The target is methylated-DNA--protein-cysteine methyltransferase from Pyrococcus furiosus.

Target sequence: MILEVRKFQVKNKAVYIGTLSEDKIFGIIFSIDEPEVIRHRIPTLINFLEKRLNKKLEIKEGNSGFSDVVFKTLIGKISNEEAAEFIEVSYLTKFERKLYIYLVENVKRGEVITYGELAKILNTSSRAVGAAVKRNPYPIIVPCHRVIGRKNPYLYTPKPEYKKFLLEVEGWTS

Starting nanobody, numbered sequentially rather than by an antibody scheme: EVQLVESGGGVVQPGGSLRLSCAASGFTISDYGMYWYRQAAGIERELIAAIASSGVLHYVDSVKGRFTISRDNSENTMYLQMNSLRAEDTGLYYCAREEDTDDDDDDDDGTHDSWGQGTLVTVSS

All structures and binding effects here are computed estimates that only experiments could confirm.

## Step 1: Asp102→His

Binder Asp102, in CDR3, lay against target Gly149, Arg150, Lys151 and Leu155 and hydrogen-bonded to the backbone of Arg150, Lys151 and Asn152. The thing to know about Asp102→His is that it left the predicted interaction about where it was. The variant could not be placed reliably, so the contacts cannot explain this tolerance. The starting design remained the incumbent, the best design so far.

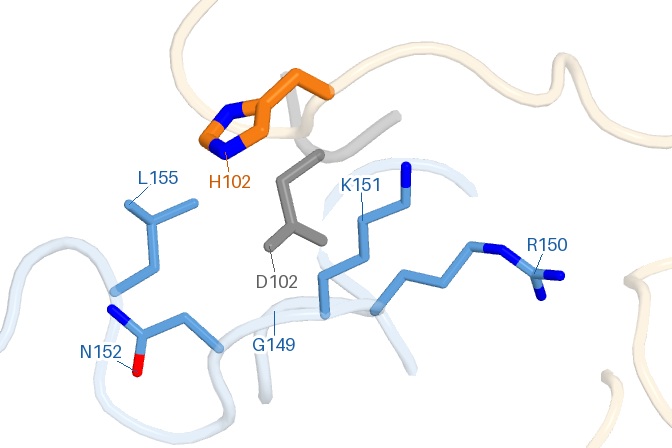
Asp102→His, with the old side chain in gray, the new one in orange, and target residues including Arg150, Lys151 and Asn152 in blue. Only one of the repeated predictions is pictured each time, with dashes for its possible hydrogen bonds; some don't hold up in repeat predictions, and the text doesn't count them.

## Step 2: Thr111→Arg

Thr111 in CDR3 only grazed target Lys120. Predicted affinity for the Thr111→Arg variant stayed about the same, and threonine was retained. Arginine also just brushed that lysine, suggesting a peripheral position. Contacts gained elsewhere, including binder Leu47 against target Lys120, brought no evident benefit.

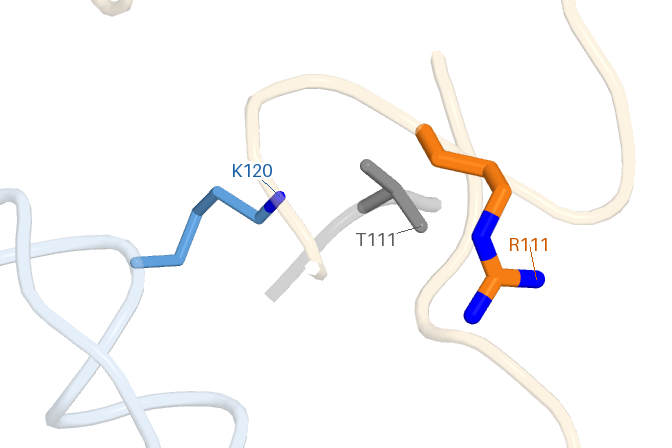
Thr111→Arg beside target Lys120.

## Step 3: Asp103→Leu

Next came Asp103→Leu, at a CDR3 residue in marginal contact with target Tyr156. Modelled binding was essentially unaffected, and the incumbent stood. Leucine settled against Ser126 and Arg127 on a target helix, while binder Asp31 lost its backbone hydrogen bond to target Arg150. Such polar neighbors probably offered a hydrophobic side chain little reward.

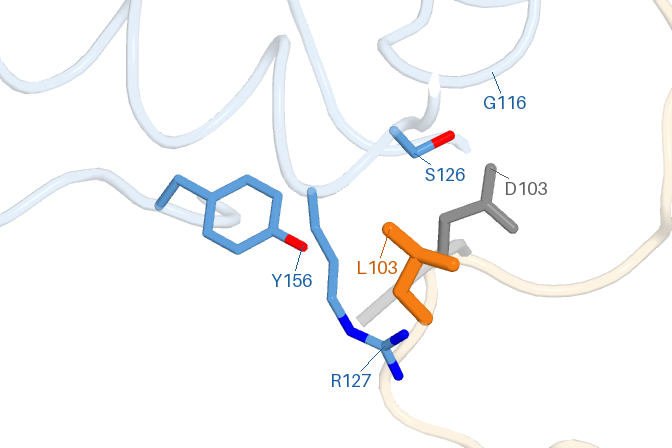
Asp103→Leu with target Ser126, Arg127 and Tyr156.

## Step 4: Asp103→Thr

The same aspartate, at the fringe of target Tyr156, became threonine. The prediction for Asp103→Thr: no real change in binding, and no new incumbent. Threonine contacted target Ser126, Leu155 and Tyr156, hydrogen-bonding to the tyrosine, and binder Asp107 gained a salt bridge to target Lys120. These interactions may only have repaid the cost of displacing water.

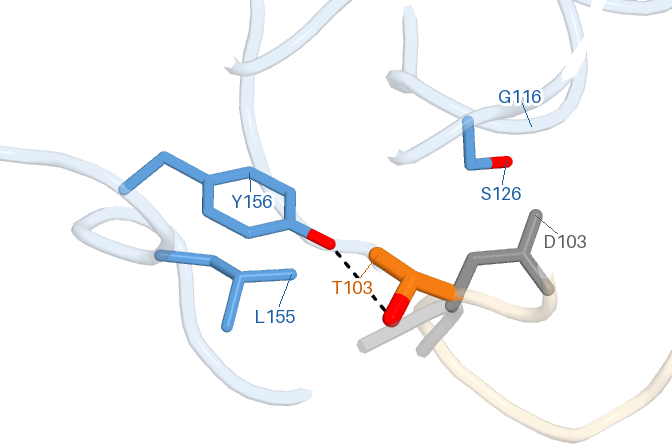
Asp103→Thr with target Ser126, Leu155 and Tyr156.

## Step 5: Gly33→Lys

Gly33 in CDR1 hydrogen-bonded through its backbone to Glu117, on a target helix. With Gly33→Lys in place, the binder was predicted to underperform the incumbent, so glycine stayed. No dependable structure emerged. Lysine might seem a natural partner for glutamate, but such a close backbone approach plausibly left no room for it.

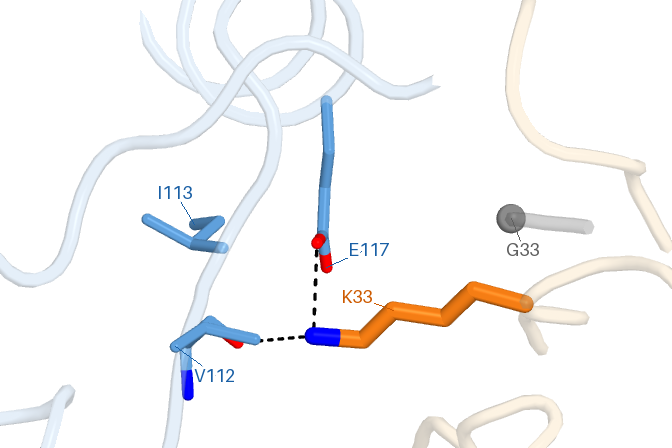
Gly33→Lys with target Val112, Ile113 and Glu117.

## Step 6: Ala52→Arg

Ala52 in CDR2 lightly touched target Ile113 and Glu117. The thing to know about Ala52→Arg is that it weakened the computed interaction, and it was dropped. The binding geometry was uncertain, but a long side chain could have crowded the spot where neighboring binder Ser53 hydrogen-bonded to target Glu117.

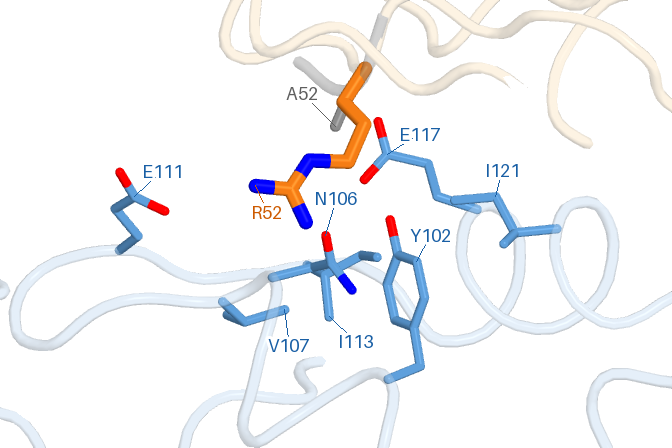
Ala52→Arg amid target residues including Ile113, Glu117 and Ile121.

## Step 7: His112→Ile

Binder His112, in CDR3, rested against target Lys120. Predicted affinity for the His112→Ile variant held roughly level, leaving the incumbent unchanged. Isoleucine leaned on the same lysine, so that contact apparently did not require a ring. Elsewhere, gains and losses may have cancelled: binder His58 gained a hydrogen bond to target Tyr102, for example, while binder Tyr32 lost one to target Arg150.

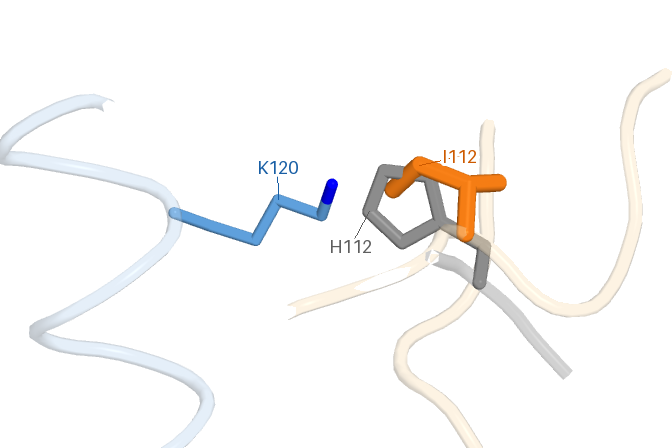
His112→Ile beside target Lys120.

## Step 8: Asp100→Glu

Here the edit was Asp100→Glu, at a CDR3 residue that formed salt bridges with target Arg150 and Lys151. Predicted binding was enhanced, and this variant became the incumbent.

Glutamate kept both bridges, lay against Lys151 and made a backbone hydrogen bond to Arg150. Its extra methylene probably let the charge reach this basic target loop more comfortably. The bond from binder His58 to target Tyr102 appeared too, but it had also accompanied neutral edits, making it a less convincing explanation.

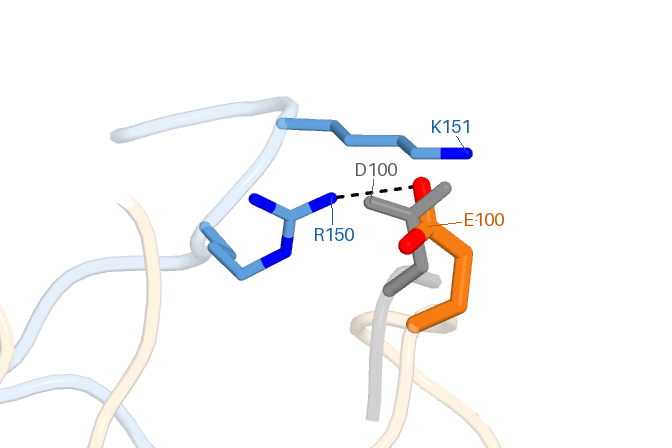
Asp100→Glu with target Arg150 and Lys151.

## Step 9: Val56→Ile

Val56 in CDR2 sat against target Glu111. The computed verdict on Val56→Ile: a better binder, carried forward together with Glu100. Isoleucine preserved the contact and also reached target Val107. The added carbon likely covered a little more nonpolar surface while keeping valine's branched shape near the backbone.

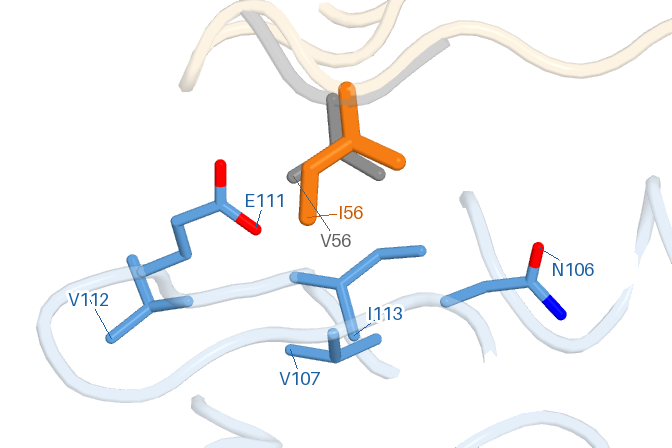
Val56→Ile with target residues including Val107 and Glu111.

## Step 10: Asp105→His

Asp105 in CDR3 had no consistent partner on the target. With Asp105→His in place, the binder roughly matched the incumbent in predicted affinity, and the edit was not kept. Histidine met target Arg127, and binder Asp106 formed a salt bridge to that arginine. Pinning down a mobile stretch of loop may have cost as much as those contacts returned.

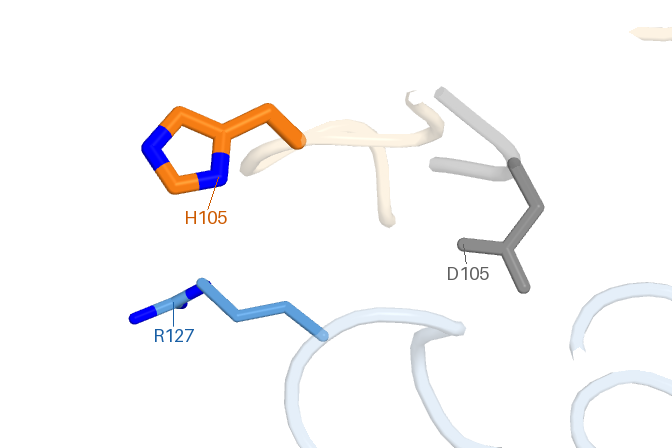
Asp105→His near target Arg127, with the old binder overlaid on the new pose.

## Step 11: Ala52→His

In the incumbent, CDR2's Ala52 made only glancing contact with target Glu117. The thing to know about Ala52→His is that it severely weakened the predicted interaction, so alanine stayed. There was no trustworthy pose to inspect. Since both arginine and histidine fared badly, size was the likeliest problem: a light contact need not mean spare room.

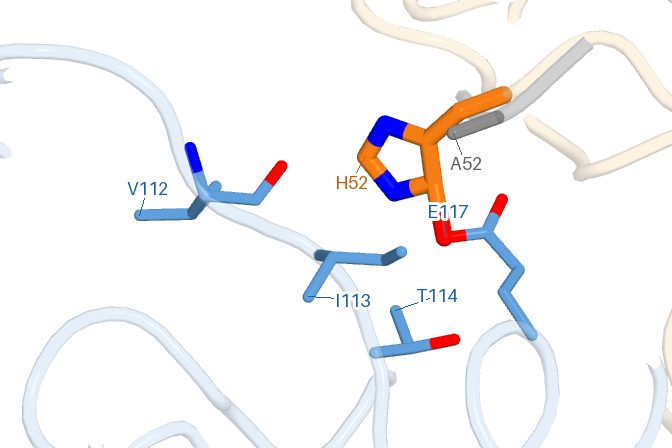
Ala52→His with target Val112, Ile113, Thr114 and Glu117.

## Step 12: Glu98→Asp

Glu98 in CDR3 hydrogen-bonded to target Thr114 and pressed against Arg150 and the like-charged Glu117. Predicted affinity for the Glu98→Asp variant went up, making it the new incumbent.

Aspartate gave up the hydrogen bond and the packing, though it remained near target Glu117. Shortening the side chain may have eased crowding or repulsion between the acids enough to outweigh the lost contacts.

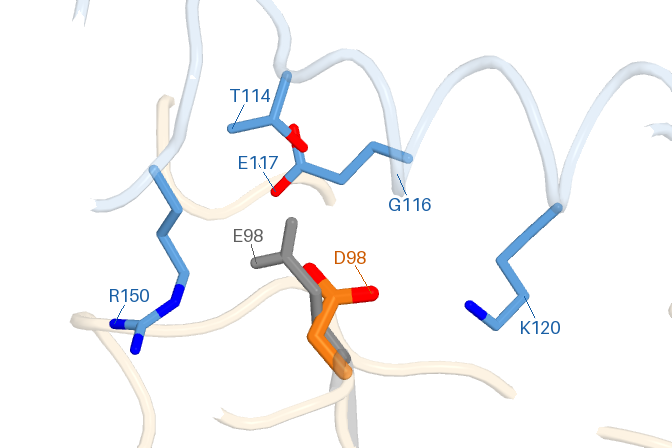
Glu98→Asp with target Thr114, Glu117, Lys120 and Arg150.

## Step 13: Glu99→Arg

This step examined Glu99→Arg, a charge reversal at a CDR3 residue salt-bridged to target Lys120. Modelled binding was greatly enhanced, and the edit joined the incumbent.

Arginine merely skimmed target Arg150, while binder Tyr35 gained contact with target Glu117. Those contacts hardly explain so large an effect. One possibility is that a positive charge relieved repulsion within the very acidic CDR3 and helped it adopt a shape suited to the target.

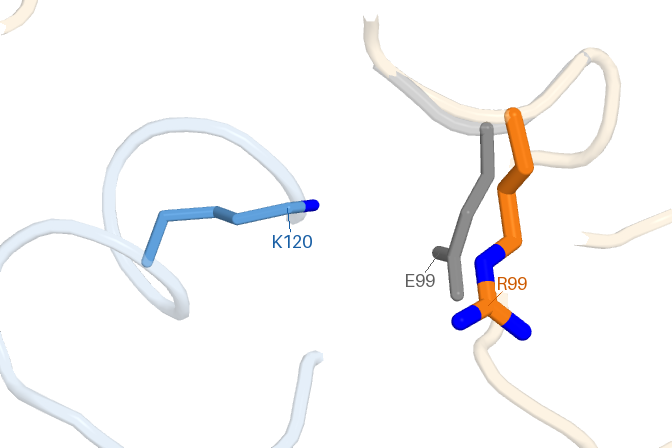
Glu99→Arg with target Lys120.

## Step 14: Asp104→Gln

Asp104 in CDR3 lay against target Ser125. The prediction for Asp104→Gln: no appreciable change in binding, so aspartate remained. Glutamine hydrogen-bonded to target Ser126, which binder Asp105 also engaged, but binder Tyr35 and Ala52 lost their packing with target Glu117. This looked like an even trade between patches.

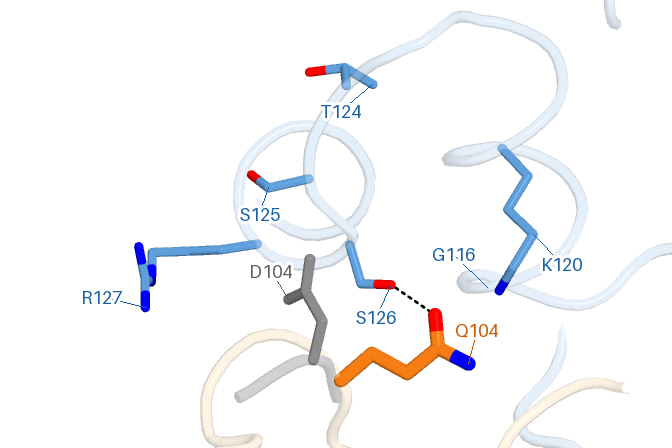
Asp104→Gln with target residues including Ser125 and Ser126.

## Step 15: Tyr32→Trp

Tyr32 in CDR1 rested on target Arg150. With Tyr32→Trp in place, the binder was computed to be about level with the incumbent, which was retained. Tryptophan covered the same arginine, suggesting that either aromatic ring suited this cationic partner. Binder Asp103 gained a salt bridge to target Arg127, while binder Asp102 lost its packing against target Lys151.

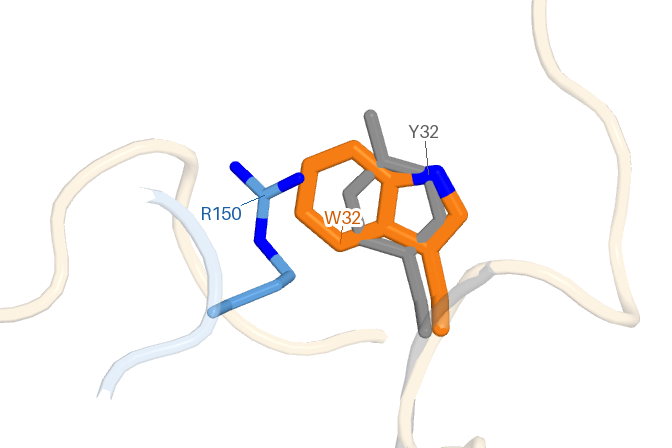
Tyr32→Trp beside target Arg150.

## Step 16: Arg99→Tyr

CDR3's Arg99 had only a faint contact with target Arg150. The thing to know about Arg99→Tyr is that it sharply weakened the modelled interaction, so arginine stayed.

Tyrosine leaned on target Lys120, and the incumbent's salt bridge from Asp98 to that lysine disappeared. Packing was also lost between binder Tyr35 and target Glu117, and between binder Asp102 and target Lys151. Glutamate and tyrosine at position 99 both engaged Lys120 and both trailed arginine badly, so arginine may have helped partly by leaving that lysine to Asp98.

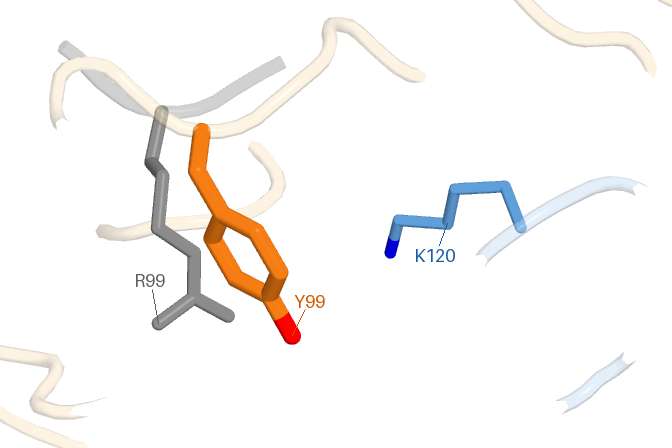
Arg99→Tyr beside target Lys120.

## Step 17: Asp102→Met

Here Asp102→Met was examined, replacing the CDR3 aspartate that still hydrogen-bonded to the target backbone from Arg150 to Asn152. Predicted binding was diminished, and the edit was discarded.

Methionine lay against target Gly116 instead and made a backbone hydrogen bond to target Ser126, while binder Asp103 picked up contacts with target Gly116 and Gly149. This rearrangement probably failed to replace the lost polar anchor. Histidine, tolerated in the starting design, at least has a side chain that hydrogen-bonds readily.

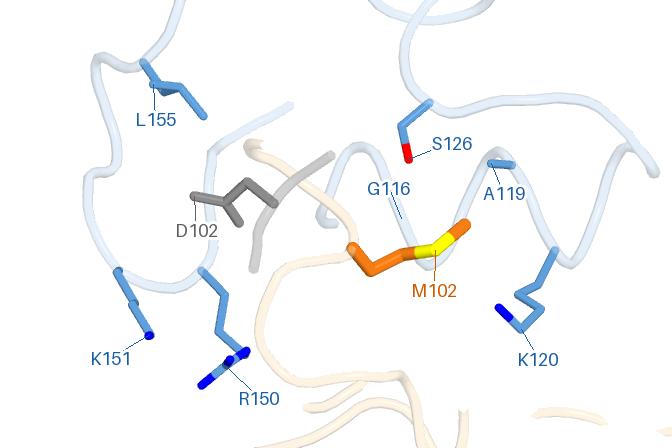
Asp102→Met with target Gly116, Ser126, Arg150 and Lys151.

## Step 18: Thr101→Gln

Thr101 in CDR3 scarcely reached target Arg150. Predicted affinity for the Thr101→Gln variant stayed about the same, so the incumbent held. Glutamine only brushed target Arg150 and Lys151, probably remaining mostly in solvent. Binder Asp103 gained contacts with target Arg127 and Tyr156, while binder Asp102 lost packing with target Lys151.

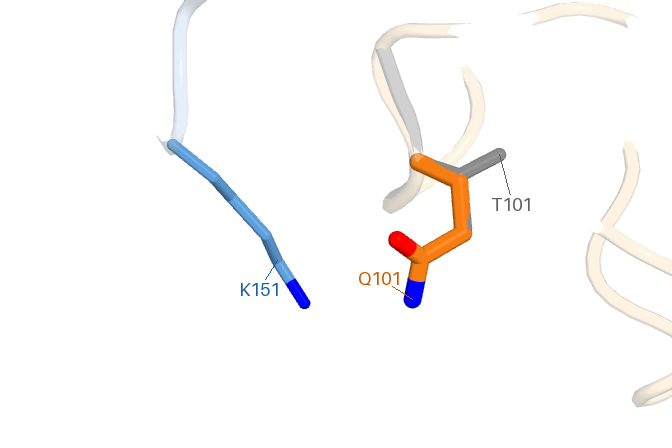
Thr101→Gln beside target Lys151.

## The resulting design

The best design overall carried Val56→Ile + Glu98→Asp + Glu99→Arg + Asp100→Glu. It was predicted to bind far better than the start, with a confidently modelled interface.

Final sequence: EVQLVESGGGVVQPGGSLRLSCAASGFTISDYGMYWYRQAAGIERELIAAIASSGILHYVDSVKGRFTISRDNSENTMYLQMNSLRAEDTGLYYCARDRETDDDDDDDDGTHDSWGQGTLVTVSS

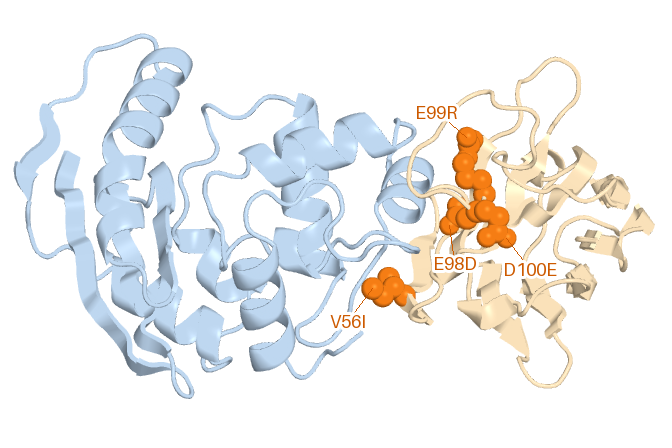
The whole final complex, with the target in pale blue, the binder in pale orange and side chains that differ from the start as orange spheres.

## What this target wants

The predictions favor a close fit around target Glu117, with small binder residues at Gly33 and Ala52 and hydrogen bonds from Ser53 and the Gly33 backbone. At binder position 56, they prefer isoleucine, which reaches target Val107, over valine. Binder Ser54 bonds to the backbone of target Val112, binder His58 meets target Tyr102 and Ile121, and binder Tyr35 covers target Glu117 and Lys120, although these, like Ser53, were never varied.

At the target's Arg150 and Lys151 loop, the predictions favor an aromatic ring at binder position 32, glutamate at 100 and a hydrogen-bonding residue such as aspartate at 102. Acidity is not favored everywhere, though. Position 98 does better with the shorter aspartate, which pairs with target Lys120 in the final model, and position 99 strongly prefers arginine despite little direct contact.

The changes to avoid, on these predictions, are bulky side chains at binder positions 33 and 52, glutamate or tyrosine at 99, and methionine at 102. The edits tried at 101, 103 to 105, 111 and 112 made little difference even when they added contacts, so extra contacts alone are no reason to expect tighter binding.